# Mutations in an antibody Fv designed against a ferric uptake regulator

The target is the ferric uptake regulation protein from Rhodobacterales: MTNTAFHAHDHNACIADALSAADAYCAANKLQFTPVRRRVLEILLEKHRALGAYDILSDLDAEGFGSQPPVVYRALDFLVSHGFVHKIEQLNAYTACTHPGADHVPAFLICRECGAVEEATAQPMQGALGRAAREAGFTIERAVIEAQGLCPKCREVAA

The starting antibody Fv is: VH: QVQLVQSEAEVKKPGSSVKVSCKASGGSFDSFAISWVRQAPGQGLEWMGGISPSDGTTNYAQKFQGRVTITADKSTSTAYMELSSLRSEDTAVYYCARSSFSTRSVHSGWLRYWGQGTLVTVSS VL: DIQMTQSPSSLSASVGDRVTITCRASQSTFNEFNWYQQKPGKAPKLLIYAASRLQSGVPSRFSGSGSGTDFTLTISSLQPEDFATYYCQQLGLKTSTFGQGTKVEIK

Computed backbone of the complex, before any changes:
């Protein structure tokens, strides 16, 4: 999947596929994909940018879910722990994973102007970091790589 | 470099209105929420409200609901805060402030960039 | 609504002292908590965001900690330029709230 937040795309089909995959994953693993968990994932898939927990809560409240912060944070924890959503620590924000169900170390390219986030297509663990860890006998259990710059659209405007 | 430049100090009579401007430069105006924060002499900071310039969404602190109006003009990269029915306790320095990163929520985020402040004095 | 209690309201300290300022929220903030420094006649300056993340350009002697309802700003070794008023900020559902402030004065 190469069409992301930085490029033109057809998102409706991608969103439907991602939600179907989440449904199938939860069914196969006997997990509860509650209405709030589903809606949080859907919001993140629709927006094409990282959202903070209170941004997500504001959307849920406007849509009549009446959600409270603990419910949203538990939904985010569920989605992150199962690989549907990634937390971007630099932004204290969340984005939908472009490779749901895959075991990987996410690498994020963050536009400092518009806030667009793209998950890198390269596999960071197959490069220098992964090699260094293996040579040291260190097992990486969790990692997130974050890089900040300008996206193509904002770079064109600045030029 | 992001800069927020506010309009000059004003002296107002009770019952009137004041409109403070905040001109942003050095970045994308549309992408970031603008908050308004005031500080009465010798007092702490008080969040008044904010606006998302991209869609005009506003939120106001309950204390100011009905008296404050926050607007943005994308063509001039300027946000405005208007406070009506002024009282002497509205004498304060009024700041505009902006986050480092884009957010749709007008009340959220951390306020990295601040204007210089505008003193509004309300006296009879 | 969320109530904020920042303490102490003021304190006196010497250069080199370890200074601790606390804020308590009436409801959990879920790391939506920031700290600011303000010197007289100046706009506030962001120090800490998301409870514990240091803003770029802020000296490492500043640190934030806490979760849930109790948050702490610590200055590990007070410097002359750190005499100022400090504010916490909590982000609520529709609004945000600043603490009352803590003035750190030279002893």
């Amino acid at each position: 999947m190469t069409n992301t937040a930085f490029h033109a795309h057809d998102h409706n089909a991608c969103i439907a596929d991602a939600l179907s995959a989440a449904d199938a994953y939860c069914a196969a693993n006997k997990l509860q994909f509650t209405p709030v968990r589903r809606r949080v994932l859907e919001i993140l898939l629709e927006k094409h940018r990282a959202l903070g927990a209170y941004d997500i809560l504001s959307d849920l409240d406007a849509e009549g879910f009446g959600s409270q912060p603990p419910v949203v944070y538990r939904a985010l924890d569920f989605l992150v722990s199962h690989g549907f959503v990634h937390k971007i620590e630099q932004l204290n924000a969340y984005t939908a994973c472009t490779h749901p169900g895959a075991d990987h170390v996410p690498a994020f390219l963050i536009c400092r102007e518009c806030g667009a986030v793209e998950e890198a297509t390269a596999q960071p663990m197959q490069g220098a970091l992964g090699r260094a860890a293996r040579e040291a006998g260190f097992t990486i259990e969790r990692a997130v790589i974050e890089a900040q710059g300008l996206c193509p659209k904002c770079r064109e405007v600045a030029a | 470099q992001v800069q927020l430049v506010q309009s000059e100090a004003e002296v107002k009579k009770p019952g009137s209105s004041v409109k403070v401007s905040c001109k942003a430069s050095g970045g994308s105006f549309d992408s970031f929420a603008i908050s308004w924060v005031r500080q009465a002499p010798g007092q702490g900071l008080e969040w008044m409200g904010g606006i998302s310039p991209s869609d005009g969404t506003t939120n106001y602190a309950q204390k100011f609901q009905g008296r404050v109006t926050i607007t943005a003009d994308k063509s001039t990269s300027t946000a405005y805060m208007e406070l009506s029915s002024l009282r002497s306790e509205d004498t304060a320095v009024y700041y505009c402030a902006r986050s480092s990163f884009s957010t749709r929520s007008v009340h959220s985020g951390w306020l990295r960039y601040w204007g210089q402040g505008t003193l509004v004095t309300v006296s009879s | 609504d969320i109530q904020m209690t920042q303490s102490p309201s003021s304190l006196s300290a010497s250069v080199g002292d370890r200074v601790t300022i606390t804020c308590r929220a009436s409801q959990s903030t879920f790391n939506e908590f920031n700290w600011y420094q303000q010197k007289p006649g100046k706009a506030p300056k962001l120090l800490i965001y998301a409870a514990s993340r240091l803003q770029s350009g802020v000296p490492s002697r500043f640190s934030g900690s806490g979760s849930g309802t109790d948050f702490t700003l610590t200055i590990s070794s007070l410097q002359p330029e750190d005499f100022a008023t400090y504010y916490c900020q909590q982000l609520g559902l529709k609004t945000s709230t600043f603490g009352q402030g803590t003035k750190v004065e030279i002893k």

The site spans helices bearing Tyr54, Asp55, Asp59, Tyr73, Asp77 and Leu91, strands bearing Asn92 and Ile110, and loops around Arg49 and Glu113. It offers acidic groups interspersed with aromatic and aliphatic surfaces.

Binder residues carry the prefix H: (heavy chain) or L: (light chain), and target residues carry none. Numbering is sequential along each chain. All structures and effects on binding are a model's predictions, plausible but unmeasured.

## 1. H:p.Ser102Pro

H:Ser102 lies in CDR-H3, and its contacts are unknown because the starting design cannot be placed reliably on the target. Of the two designs, the variant is the better predicted binder, and it becomes the best design so far. The proline rests against Gly115. Its ring restricts the backbone and may hold the loop in a suitable shape.

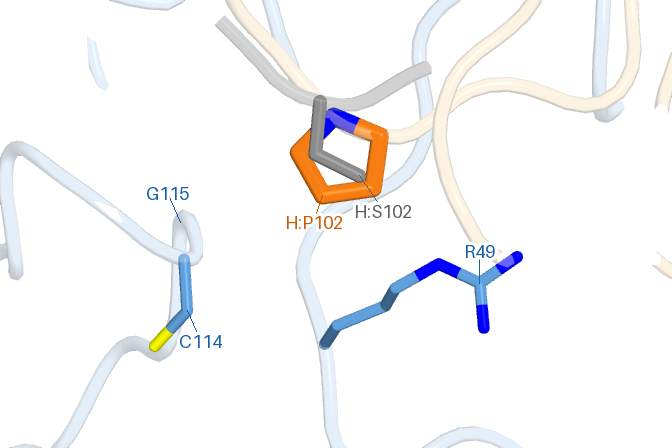
H:p.Ser102Pro is shown with the old side chain gray, the new one orange, and target residues Arg49, Cys114 and Gly115 blue. Each close-up shows one of several predicted models, with close polar atoms joined by dashes; some don't hold up in repeat predictions, and the text doesn't count them.

## 2. H:p.Ser28Arg + L:p.Phe30Tyr

H:Ser28 in CDR-H1 has no consistent contact, while L:Phe30 in CDR-L1 lies against Pro69, Pro70 and Tyr73. The modelled grip tightens, and both mutations are kept.

H:Arg28 forms a backbone hydrogen bond with Glu113 and touches Cys154, despite nearing positively charged Lys153. L:Tyr30 retains only the Tyr73 contact, but its neighbours gain hydrogen bonds, L:Thr29 to Tyr54 and L:Asn31 to Asn92. Either mutation could be responsible.

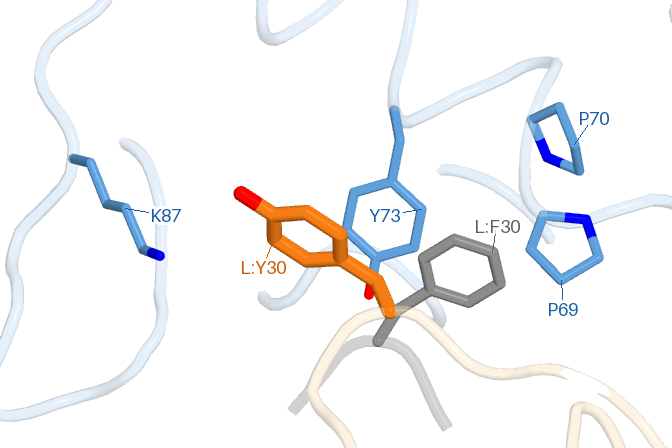
L:p.Phe30Tyr is shown with Pro69, Pro70 and Tyr73.

## 3. L:p.Ala50Val

L:Ala50 in CDR-L2 sits against Asn92. The computed verdict is an impaired binder, so alanine stays. Valine still meets Asn92, and L:Arg53 gains a salt bridge with Glu89, but the bond from L:Thr29 to Tyr54 disappears. The branched side chain may nudge the light chain out of position.

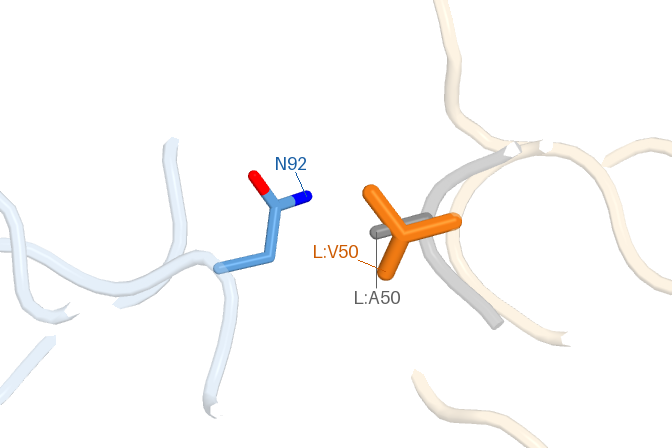
L:p.Ala50Val is shown beside Asn92.

## 4. H:p.Pro102Leu

H:Pro102 now contacts Glu113 and Cys114. With leucine, predicted binding drops, and proline is retained. Leucine touches Arg49 and Cys114, while H:Arg28 loses its hold on Glu113, which instead forms a salt bridge with H:Arg98. This fits a role for proline in setting the loop's shape.

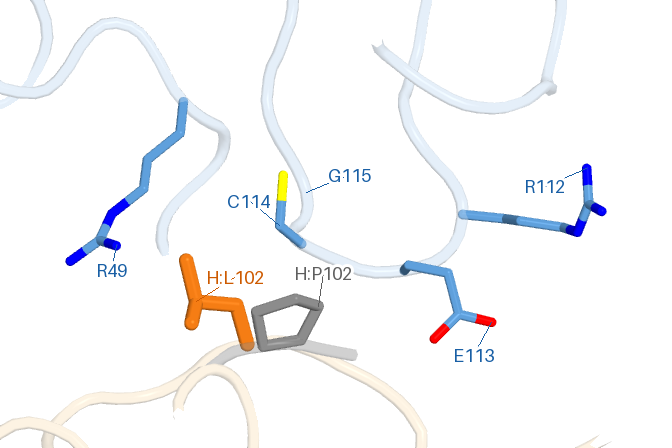
H:p.Pro102Leu is shown with Arg49 and Arg112 through Gly115.

## 5. L:p.Tyr30Ile

L:Tyr30 leans on Tyr73. Isoleucine is predicted to be a setback and is not kept. It adds contacts with Tyr54 and Pro69 and a backbone hydrogen bond to Tyr73, yet L:Thr29 and L:Asn31 lose their bonds to Tyr54 and Asn92. The extra packing apparently fails to repay those polar losses.

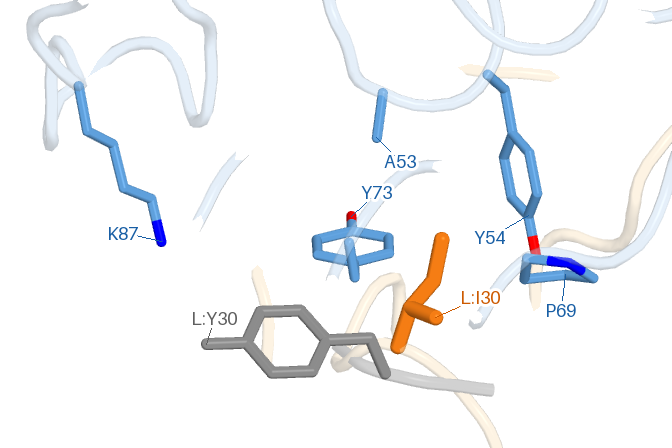
L:p.Tyr30Ile is shown with Tyr54, Pro69 and Tyr73.

## 6. H:p.Ser100Gly

H:Ser100 in CDR-H3 makes no lasting contact with the target. Glycine here favors binding in the model and is carried forward. It makes no lasting contact either, so contacts do not explain the gain. Glycine may permit backbone angles that help the loop settle.

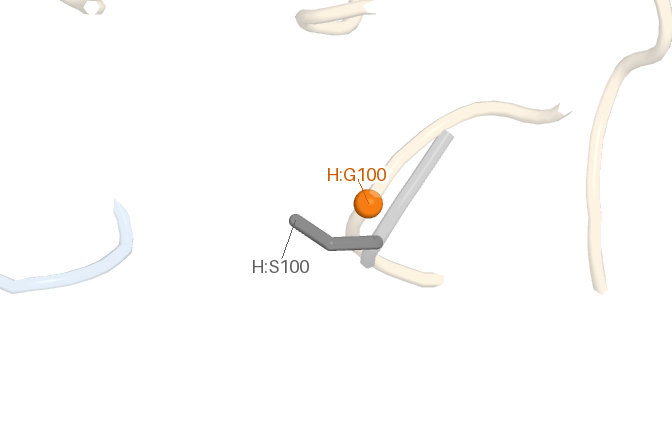
H:p.Ser100Gly is shown with no target residue near enough to draw.

## 7. H:p.Ser31Lys + H:p.Arg104Ser

H:Ser31 in CDR-H1 hydrogen-bonds to the Glu113 backbone. H:Arg104 in CDR-H3 bonds to the Asp55 backbone and forms a salt bridge with Asp59, although it sits near like-charged Lys47. Between this candidate and the best design so far, the prediction prefers the latter, which stands.

H:Lys31 touches Cys114 in place of bonding to Glu113, and H:Arg28 also loses its Glu113 bond. H:Ser104 bonds to Asp55 but does not reach Asp59. Losses at either patch could account for the result.

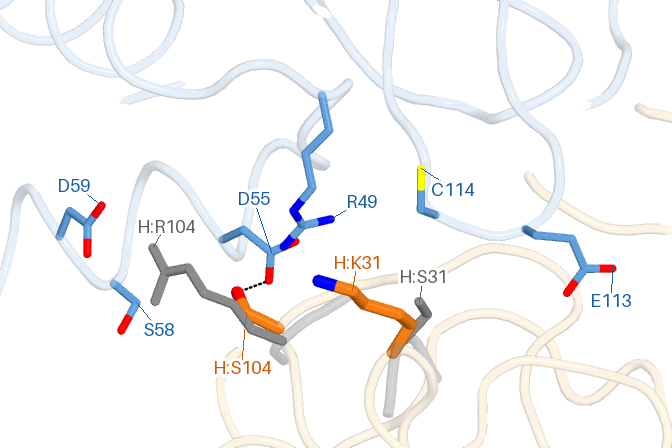
H:p.Ser31Lys + H:p.Arg104Ser is shown with Asp55, Asp59, Glu113 and Cys114.

## 8. H:p.Ser108Lys

H:Ser108 in CDR-H3 only grazes Tyr54 and Asp55. The predicted grip loosens sharply, and the mutation is dropped. Lysine brushes Asp55 without forming a salt bridge, and L:Leu93 shifts from Ser58 to Tyr54. These small changes do not explain so large a loss, though there may be little room for a long, charged side chain.

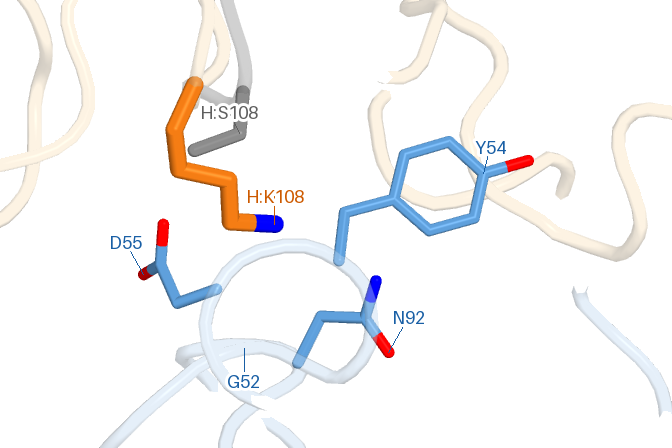
H:p.Ser108Lys is shown with Tyr54, Asp55 and Asn92.

## 9. H:p.Arg28Ser + H:p.Pro102Leu + H:p.Arg104Ser + L:p.Glu32Asp

H:Arg28 engages Glu113 and Cys154, H:Pro102 lies along Arg112 through Gly115, and H:Arg104 holds Asp55 and Asp59. L:Glu32 in CDR-L1 touches Tyr54 and hydrogen-bonds to Tyr73. The computed verdict is a severely impaired binder, and nothing is kept.

No reliable placement emerges, so new contacts cannot be assigned. Disturbing several anchoring points together probably causes the loss, but their shares cannot be separated.

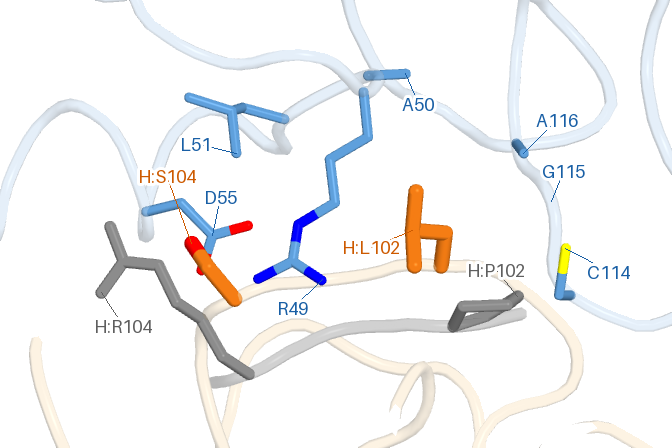
H:p.Pro102Leu + H:p.Arg104Ser is shown with Arg49, Asp55, Cys114 and Gly115.

## 10. H:p.Val106Thr

H:Val106 in CDR-H3 has no regular partner on the target. With threonine, modelled binding holds steady, and valine stays. Threonine finds no partner either, which suggests that a similarly sized polar side chain matters little here.

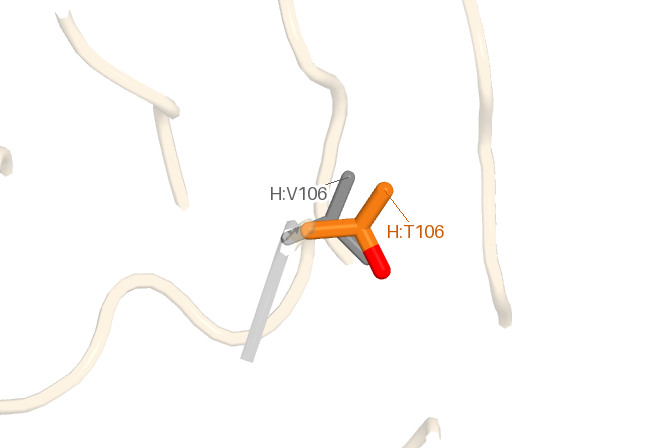
H:p.Val106Thr is shown without target residues, none being close enough.

## 11. H:p.Arg28Ile + H:p.Pro102Arg + H:p.Arg104Ser + L:p.Tyr30Phe

H:Arg28 and H:Pro102 contact the Glu113 loop, H:Arg104 engages Asp55 and Asp59, and L:Tyr30 meets Tyr73. The combination is expected to be a major setback and is discarded.

H:Ile28 touches Lys153 and Cys154 but lacks the Glu113 bond, which H:Ser31 also loses. H:Arg102 makes a backbone hydrogen bond to Arg49 but brings like charges together. H:Ser104 merely skims Arg49 and Asp55, while L:Phe30 meets Pro69 and Tyr73. Repulsion and lost polar contacts may both contribute.

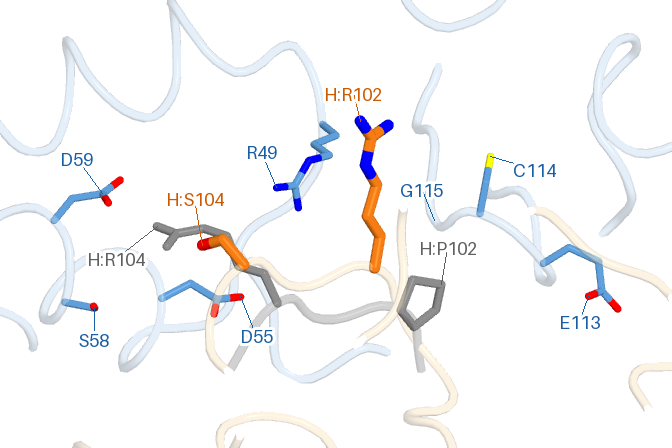
H:p.Pro102Arg + H:p.Arg104Ser is shown with Arg49, Asp55, Asp59 and Cys114.

## 12. H:p.Arg104Tyr + H:p.His107Pro + L:p.Tyr30Lys + L:p.Gly92Asn

H:Arg104 pairs with Asp59 close to Lys47, and L:Tyr30 rests on Tyr73. H:His107 in CDR-H3 and L:Gly92 in CDR-L3 lightly touch Tyr54. Together these mutations favor predicted binding, and all are carried forward.

H:Tyr104 lies against Leu51, Asp55 and Asp59, with a backbone hydrogen bond to Asp55 and a hydrogen bond to Asp59, and brings no positive charge near Lys47. L:Lys30 keeps the Tyr73 contact and adds a salt bridge with Asp77. H:Pro107 has no stable contact, and L:Asn92 remains marginal. Nearby, H:Pro102 gains a backbone bond to Arg49, and H:Ser105 settles against Tyr54 and Asp55. The tyrosine and lysine offer plausible explanations, but this candidate isolates neither.

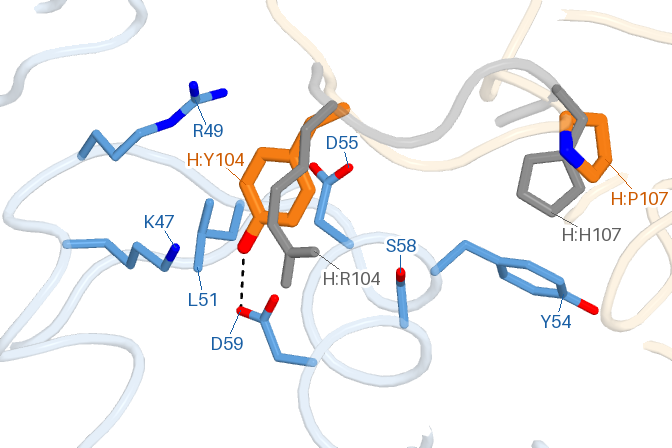
H:p.Arg104Tyr + H:p.His107Pro is shown with Lys47, Leu51, Tyr54, Asp55 and Asp59.

## 13. H:p.Phe101Leu

H:Phe101 in CDR-H3 nestles among Ala50, Leu91, Ile110 and Gly115. Of this variant and the best design so far, the latter is the better predicted binder, so phenylalanine stays. Leucine reaches only Leu91, suggesting that this hydrophobic patch needs the breadth of the ring.

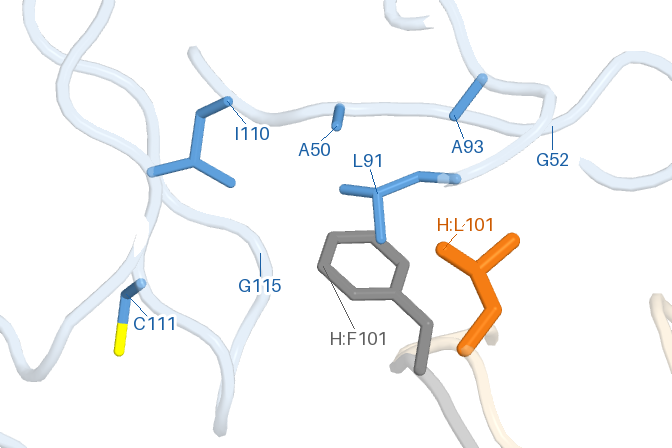
H:p.Phe101Leu is shown with Ala50, Leu91, Ile110 and Gly115.

## 14. H:p.Tyr104Leu

H:Tyr104 contacts Leu51, Asp55 and Asp59. The computed grip loosens with leucine, and tyrosine is retained. Leucine keeps the backbone bond to Asp55 and touches Lys47, Arg49 and Leu51, but has no hydroxyl to offer Asp59. H:Thr103 also loses its bond to Asp55, and H:Ser105 leaves Tyr54. Like the serine-bearing candidates, this one suggests that length and a polar tip both matter.

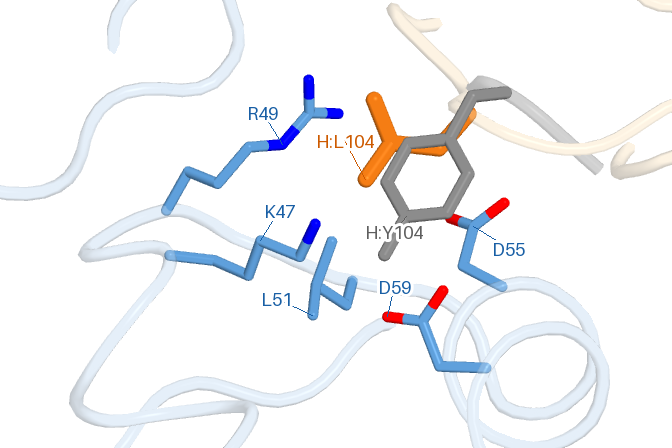
H:p.Tyr104Leu is shown with Lys47, Arg49, Leu51, Asp55 and Asp59.

## Final design

Candidate 12 is the best overall, with a confidently modelled interface and far better predicted binding than the start. It carries H:p.Ser28Arg + H:p.Ser100Gly + H:p.Ser102Pro + H:p.Arg104Tyr + H:p.His107Pro + L:p.Phe30Lys + L:p.Gly92Asn.

Its sequence is: VH: QVQLVQSEAEVKKPGSSVKVSCKASGGRFDSFAISWVRQAPGQGLEWMGGISPSDGTTNYAQKFQGRVTITADKSTSTAYMELSSLRSEDTAVYYCARSGFPTYSVPSGWLRYWGQGTLVTVSS VL: DIQMTQSPSSLSASVGDRVTITCRASQSTKNEFNWYQQKPGKAPKLLIYAASRLQSGVPSRFSGSGSGTDFTLTISSLQPEDFATYYCQQLNLKTSTFGQGTKVEIK

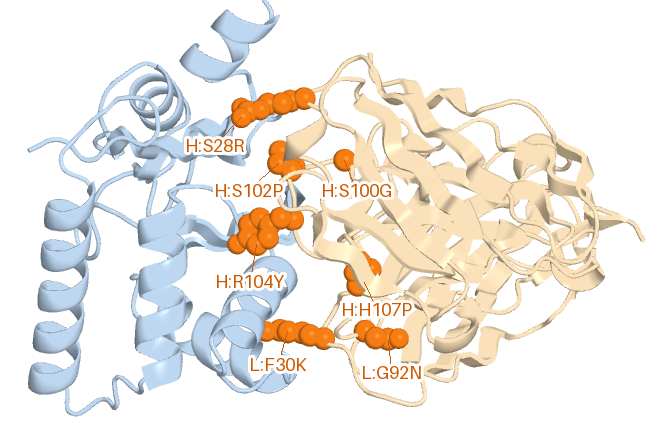
The final complex is shown with the target pale blue, the binder pale orange, and side chains that differ from the start as orange spheres.

## What the target wants

The predictions favor a CDR-H3 with a broad aromatic side chain at H:101 against Leu91 and Ile110, glycine at H:100, and proline at H:102 along the Glu113 loop. At H:104 they favor a long side chain whose polar tip reaches Asp59, while H:Thr103 and H:Ser105 hydrogen-bond to Asp55.

On one flank, H:Arg28 and H:Ser31 bond to Glu113. On the other, L:Asn31 and L:Glu32 bond to Asn92, small L:Ala50 fits beside it, and L:Lys30 and L:Lys94 pair with Asp77 and Asp61. Of these flanking residues, only the alanine is tested alone.

The predictions disfavor leucine at H:101, H:102 or H:104, branched aliphatic replacements at L:30 and L:50, and especially lysine at H:108. Despite the site's acidic groups, added positive charge appears useful only where the residue finds a specific partner.